# Nanobody variants against TsaE

The target is the tRNA threonylcarbamoyladenosine biosynthesis protein TsaE from a Parvularculaceae bacterium.

Target sequence: MTDLEIRLRDETETAALGAALAPRLRRGDVVCLSGPLGVGKTTFARGVVATLAGERAPSPTFAMAEAYATPLGPLWHFDLYRLAAAREAIELGIEDALSDICLIEWPERIAAMLPEGALLVRLDADGAGRIARFAGGGDWRARLKGFRESLKEAR

Starting nanobody, numbered sequentially: QVQLQESGGGSVQPGGSLTLSCAASGYIGGVIIYGWFRQAPGKENEGVAAIYAYFNFKTYADSVKGRFTISRDNAKDTVYLRMNSLKPEDTAIYYCASLVYDSRSNRAYYYWGQGTQVTVSS

Backbone model:
Amino acid sequence: MTDLEIRLRDETETAALGAALAPRLRRGDVVCLSGPLGVGKTTFARGVVATLAGERAPSPTFAMAEAYATPLGPLWHFDLYRLAAAREAIELGIEDALSDICLIEWPERIAAMLPEGALLVRLDADGAGRIARFAGGGDWRARLKGFRESLKEAR
Amino acid sequence: QVQLQESGGGSVQPGGSLTLSCAASGYIGGVIIYGWFRQAPGKENEGVAAIYAYFNFKTYADSVKGRFTISRDNAKDTVYLRMNSLKPEDTAIYYCASLVYDSRSNRAYYYWGQGTQVTVSS
């Protein structure tokens, strides 16, 4: 079920959409980024990171994760493409990170660990561009309605 | 690279108004956000207002909501910060900044102007 759908013309717009979502995030939010390899999941995530963390450098943690200090607390960016087994996620500290702000690429690798209130963002090819589809449990239906309205008001 | 030049700073009494301008030049093609930041003496740099290029919406720090307005003149590549009802707490160096996406590195970077002083004192 899709609560919001946005067409994106290029990778700059993908980064810009991540940046636009960032002020809507709160401590404890988990954002799951899915879609084919190379579709722009990392681009989206880095738009979020740059907006929330500014110029703060990531803290090196583990091979599949970057952590950032933000005014809302820690922000984690996981890329689980190379995760061999879901049990490795415990060693990466993902369970503890889920109480912070998390951006998770390839979230299906840890589907059983994901909170029901996570925001789901799927990116797919759409001709020369991309399409982003947002859905989520908890209060995300209301939050996405507000997000949609703010994107329209930019005109 | 994008280059940013602020103007419009100065001294004003409490309750007064100022409008800051930020002229953008050079390569502006990857800019996704224009913003105003400020740094008061002895304090960390803080975001004040932002206007988003591709989605054209605006955000404000809670301390300035209802008093400050960010706007953009796309024809002149200029961003404005209209500051009303100024308080001594608004005294700071104000910086124009832009967040620019770089497709080569797949990262976004901030670029900064030189800053303009705003002083609010009785």

All structures and binding outcomes here are computed predictions, not measurements.

## N56M and Y110H

The binder's Asn56, in CDR2, touches target Ala154. Its Tyr110, in CDR3, hydrogen-bonds to the backbone of target Ala50 and lies against Gly54 and Glu55. Introducing N56M and Y110H sharply lowers predicted affinity. No reliable pose emerges, and either change could be responsible.

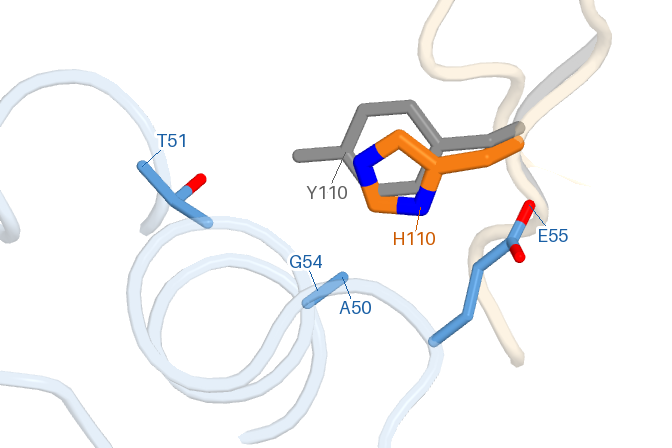
Y110H near target Ala50, Gly54 and Glu55, with the old side chain gray, the new one orange and target residues blue. Dashes in these pictures mark polar contacts in a single prediction; the text follows the consensus of the predictions, so the two can differ.

## Y110W

This variant changes only Tyr110, the binder's contact with target Ala50, Gly54 and Glu55. The takeaway for Y110W is that predicted binding improves. Tryptophan keeps the backbone hydrogen bond and the same neighbors, and its broader ring may cover this loop better. The variant becomes the incumbent.

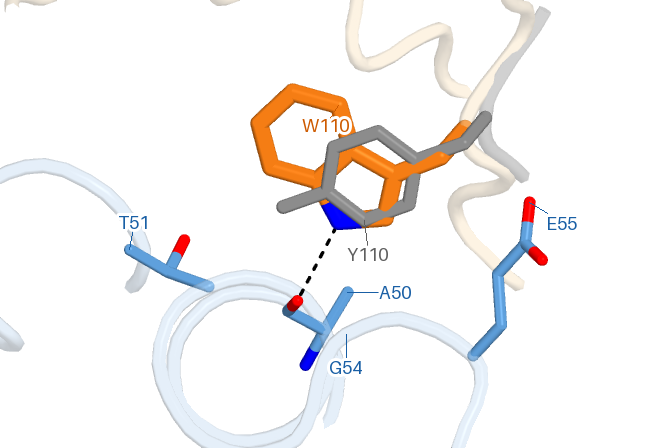
Y110W beside target Ala50, Thr51, Gly54 and Glu55.

## F57L, S103E and A108F

In the binder, CDR2's Phe57 touches target Ala20, Pro23 and Ser150, while CDR3's Ser103 and Ala108 only graze target Glu11 and Ala50, respectively. Together, F57L, S103E and A108F likely make a tighter binder than the incumbent.

Leu57 retains only Ala20. Glu103 hydrogen-bonds to target Thr12, though near the like-charged Asp10. Phe108 reaches target Ala15, Arg46, Gly47 and Ala50, and binder Arg107 no longer crowds Arg46. Filling the space over those small helix residues plausibly helps, but no change is isolated. All three carry forward.

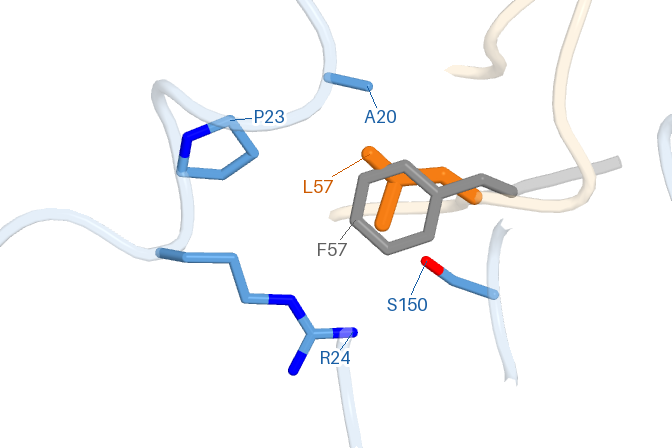
F57L with target Ala20, Pro23, Arg24 and Ser150.

## E103D, N106F and F108H

The binder's Glu103 and Asn106 hydrogen-bond to target Thr12 and Thr43, respectively, and its Phe108 covers Ala15, Arg46, Gly47 and Ala50. Introducing E103D, N106F and F108H greatly reduces modelled affinity.

The shorter Asp103 scarcely reaches Thr12, and Phe106 trades its hydrogen bond for contact with target Glu11. His108 keeps its neighbors and bonds to Gly47's backbone. The lost bonds or the more polar ring could explain the decline.

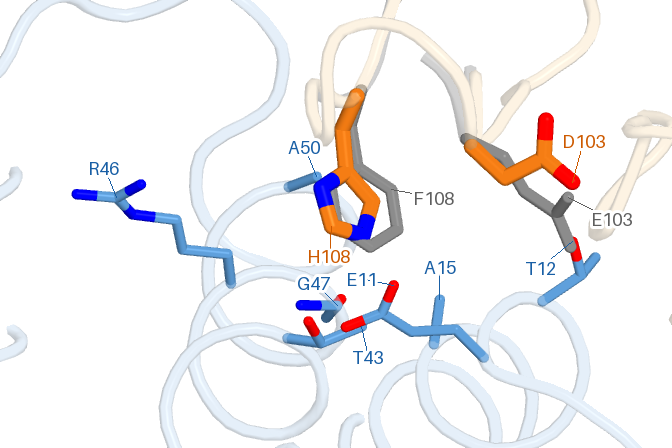
F108H and E103D among target Glu11, Thr12, Ala15, Thr43, Arg46, Gly47 and Ala50.

## Y54R and Y101E

Binder Tyr54 rests against target Thr12, Glu13 and Ala16, and binder Tyr101 against Glu11, Thr12, Ala15 and Thr43. For Y54R with Y101E, predicted binding deteriorates severely, leaving no dependable pose. Both rings are gone from the same target helix, and Glu101 could also repel Glu11.

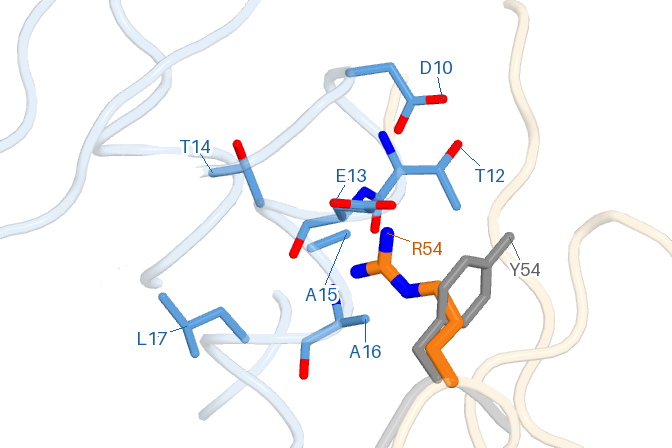
Y54R laid onto the earlier design's pose, near target Thr12, Glu13 and Ala16.

## Y54I, F55I and E103K

Beside the binder's Tyr54, its Phe55 contacts target Ala16, Leu17, Ala20 and Leu151, while its Glu103 bonds to Thr12. Y54I, F55I and E103K likely make a much looser binder.

Ile54 loses Thr12, Ile55 loses Ala16 and Leu17, and Lys103 only brushes Glu11 and Thr12. The smaller, branched isoleucines seem to cover the helix less well than rings, though the lost hydrogen bond may also matter.

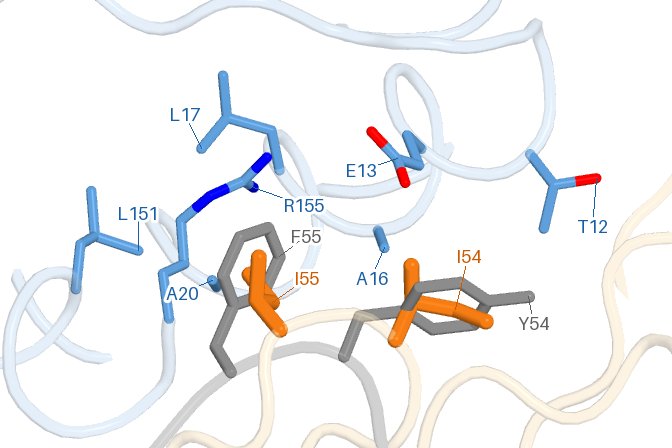
F55I and Y54I near target Thr12, Glu13, Ala16, Leu17, Ala20 and Leu151.

## Y52M, Y101S and N106H

Binder Tyr52 hydrogen-bonds to the backbone of target Ala19 and touches Ala20 and Pro23. Binder Tyr101 and Asn106 both meet target Thr43. Introducing Y52M, Y101S and N106H lowers predicted affinity steeply, and the complex cannot be placed with confidence. Shrinking Tyr101 to serine may remove important surface, but the changes cannot be separated.

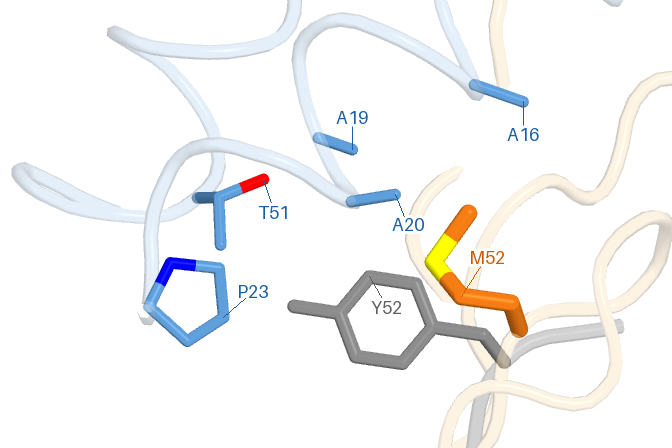
Y52M with target Ala16, Ala19, Ala20, Pro23 and Thr51.

## F108D

The binder's Phe108 sits over target Ala15, Arg46, Gly47 and Ala50. With F108D, computed binding deteriorates badly, and no credible pose remains. Despite the nearby arginine, this patch is largely nonpolar, so aspartate probably sacrifices packing and is costly to strip of water.

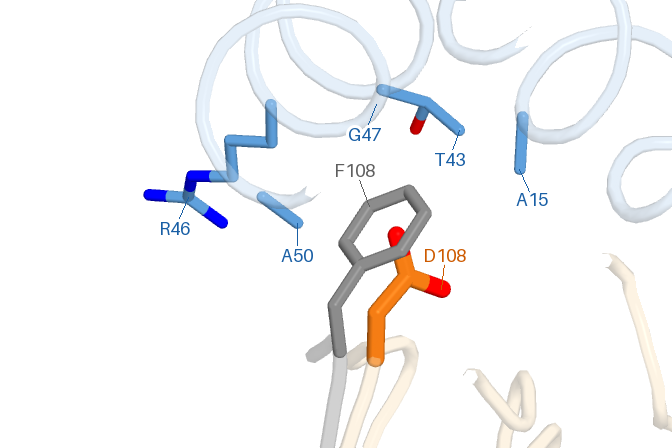
F108D laid onto the earlier design's pose, with target Ala15, Thr43, Arg46, Gly47 and Ala50.

## Y52H

Binder Tyr52 touches target Ala19, Ala20 and Pro23 and bonds to Ala19's backbone. Y52H likely leaves the binder neither tighter nor looser. Histidine keeps the two alanine contacts but loses Pro23 and the hydrogen bond, suggesting that these contribute little. The incumbent stays.

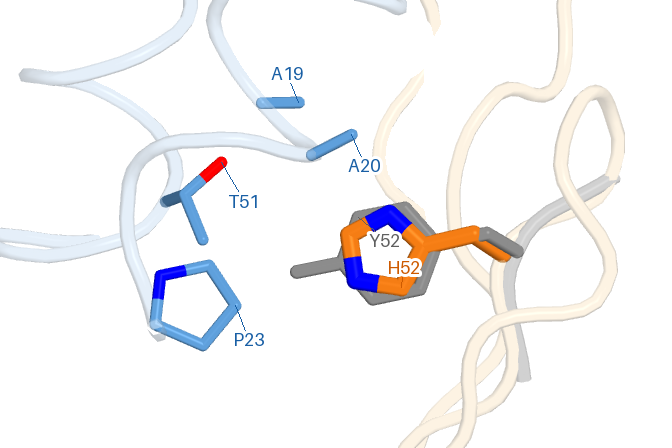
Y52H beside target Ala19, Ala20, Pro23 and Thr51.

## I32Q, Y54L and F55W

The binder's Ile32, in CDR1, meets target Ala16, as do its Tyr54 and Phe55. Introducing I32Q, Y54L and F55W greatly lowers expected affinity.

Gln32 and Trp55 both hydrogen-bond to Ala16's backbone, and Trp55 adds target Ala154. However, Leu54 loses Thr12, and binder Arg107 again approaches the like-charged target Arg46. New hydrogen bonds to a helix backbone, which already has internal partners, may offer little compensation.

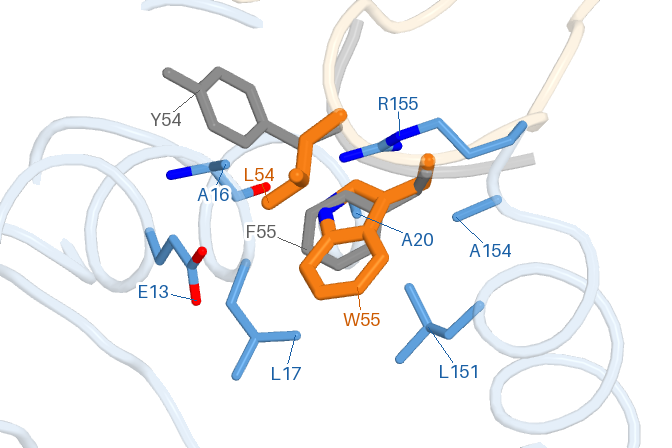
F55W and Y54L near target Glu13, Ala16, Leu17, Ala20, Leu151 and Ala154.

## G30S and Y52H

Binder Gly30, in CDR1, has no consistent target contact, while Tyr52 lies against target Ala19, Ala20 and Pro23. The takeaway for G30S with Y52H is that predicted binding holds steady. Ser30 only skims target Thr12, probably too lightly to matter, and His52 this time keeps the bond to Ala19's backbone. Neither change is kept.

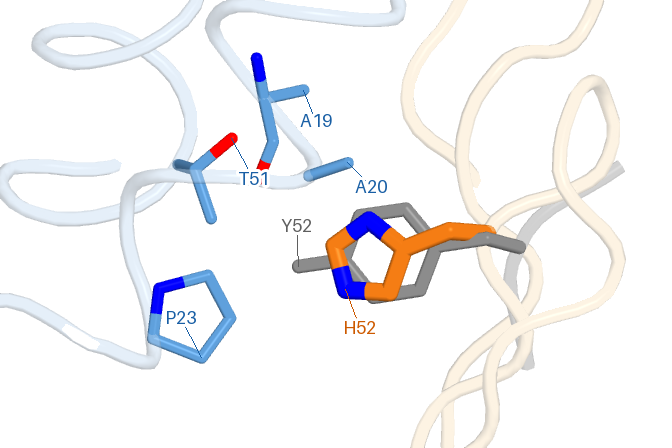
Y52H with target Ala19, Ala20, Pro23 and Thr51.

## Y54W

The binder's Tyr54 covers target Thr12, Glu13 and Ala16. Y54W likely makes a far looser binder. Tryptophan touches the same residues, so the contacts do not explain the result. Tyrosine's particular shape or hydroxyl may matter.

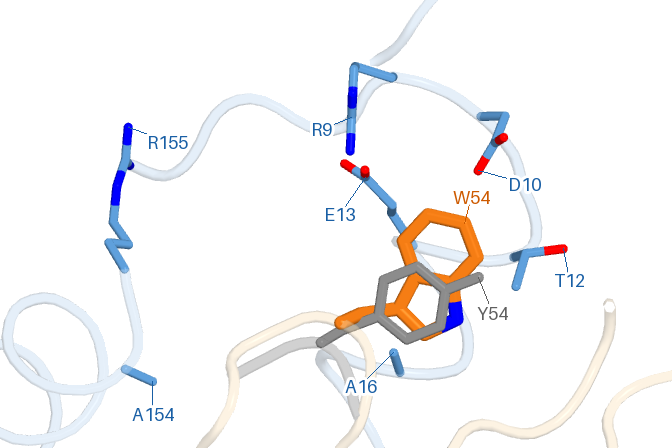
Y54W near target Thr12, Glu13 and Ala16.

## Y52H and A53P

Binder Tyr52 contacts target Ala19, Ala20 and Pro23, while its neighbor Ala53 makes no lasting contact. Introducing Y52H and A53P raises predicted affinity.

His52 touches only Ala20, and Pro53 has no steady partner, but binder Ile32 and Ile33 gain target Ala15 and Ala19, respectively. Since Y52H alone makes little difference, proline probably provides the gain, perhaps by stiffening CDR2. This variant becomes the incumbent.

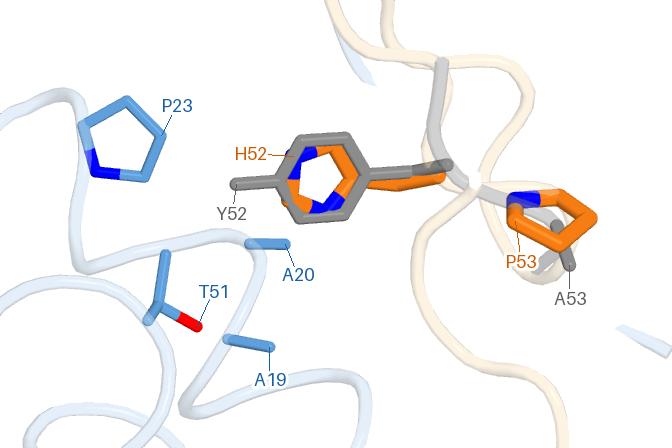
Y52H and A53P near target Ala19, Ala20, Pro23 and Thr51.

## F108D with His52 and Pro53

In the new incumbent, Phe108 still covers target Ala15, Arg46, Gly47 and Ala50. Under F108D, modelled binding deteriorates sharply, again without a trustworthy pose. The altered CDR2 apparently cannot offset replacing this ring with a charge.

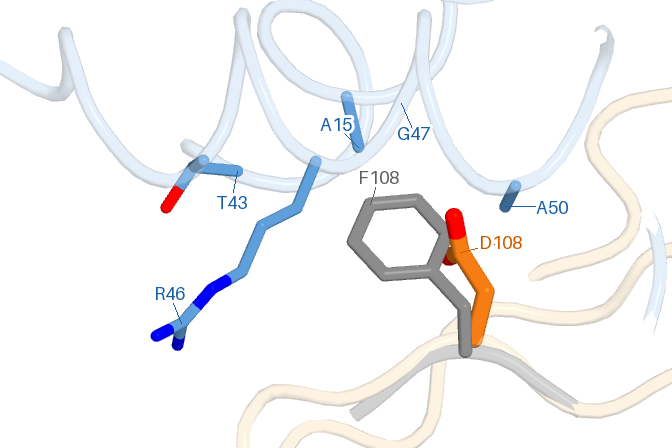
F108D laid onto the earlier design's pose, near target Ala15, Arg46, Gly47 and Ala50.

## E103Q

Binder Glu103 now touches target Glu11 and remains near the acidic Asp10. E103Q likely makes the binder neither tighter nor looser. Glutamine keeps Glu11, removes the like-charge pairing and hydrogen-bonds to target Thr12, so charge here seems to matter little. Glu103 stays.

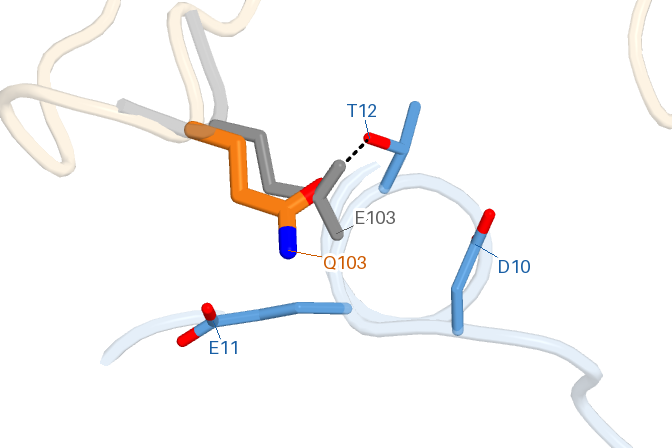
E103Q beside target Asp10, Glu11 and Thr12.

## Y54D, Y101S and F108W

The binder's Tyr54 and Tyr101 share target Thr12, and its Phe108 shares Ala15 with Tyr101. Introducing Y54D, Y101S and F108W drastically lowers predicted affinity, with no convincing pose. Losing both tyrosines is a plausible cause, and the effect of Trp108 alone remains unknown.

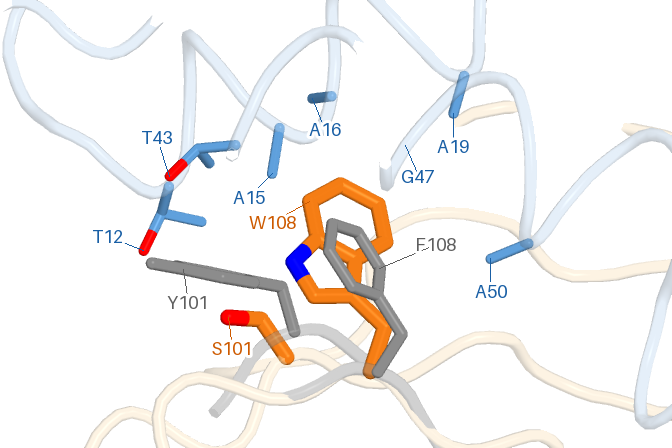
F108W and Y101S laid onto the earlier design's pose, near target Thr12, Ala15, Thr43, Gly47 and Ala50.

## The final design

The best design carries Y52H, A53P, F57L, S103E, A108F and Y110W. It has a confidently modelled interface and is predicted to bind far better than the starting nanobody.

Final sequence: QVQLQESGGGSVQPGGSLTLSCAASGYIGGVIIYGWFRQAPGKENEGVAAIHPYFNLKTYADSVKGRFTISRDNAKDTVYLRMNSLKPEDTAIYYCASLVYDERSNRFYWYWGQGTQVTVSS

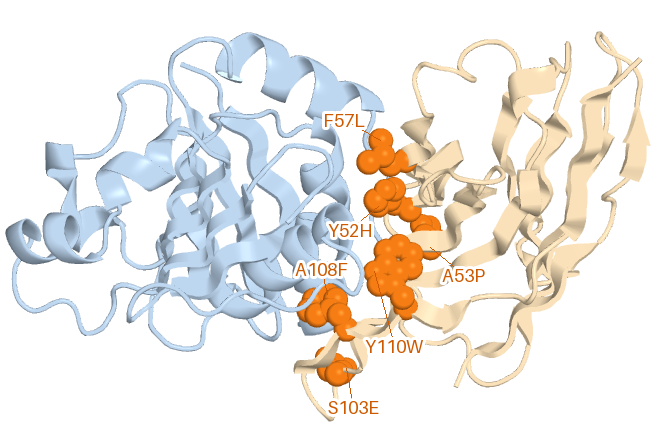
The final complex, with the target pale blue, the binder pale orange and side chains that differ from the start as orange spheres.

## What the predictions favor

The predictions favor aromatic side chains over the target's alanine-rich helices. Binder Tyr54, Phe55 and Tyr101 cover the stretch from target Glu11 to Ala20, supported by Ile32 and Ile33. Phe108 fills the space by target Ala15, Gly47 and Ala50, and tryptophan outperforms tyrosine at binder position 110, where it bonds to Ala50's backbone.

Elsewhere in the binder, position 52 accepts tyrosine or histidine, position 103 accepts glutamate or glutamine, and proline at 53 appears helpful alongside His52.

The clearest changes to avoid are aspartate at 108 and tryptophan at 54. Every variant replacing Phe55 or Tyr101 also fares poorly, though always alongside other changes. Extra hydrogen bonds alone do not signal better predicted binding, and the safer course is to preserve the rings that fit these helices.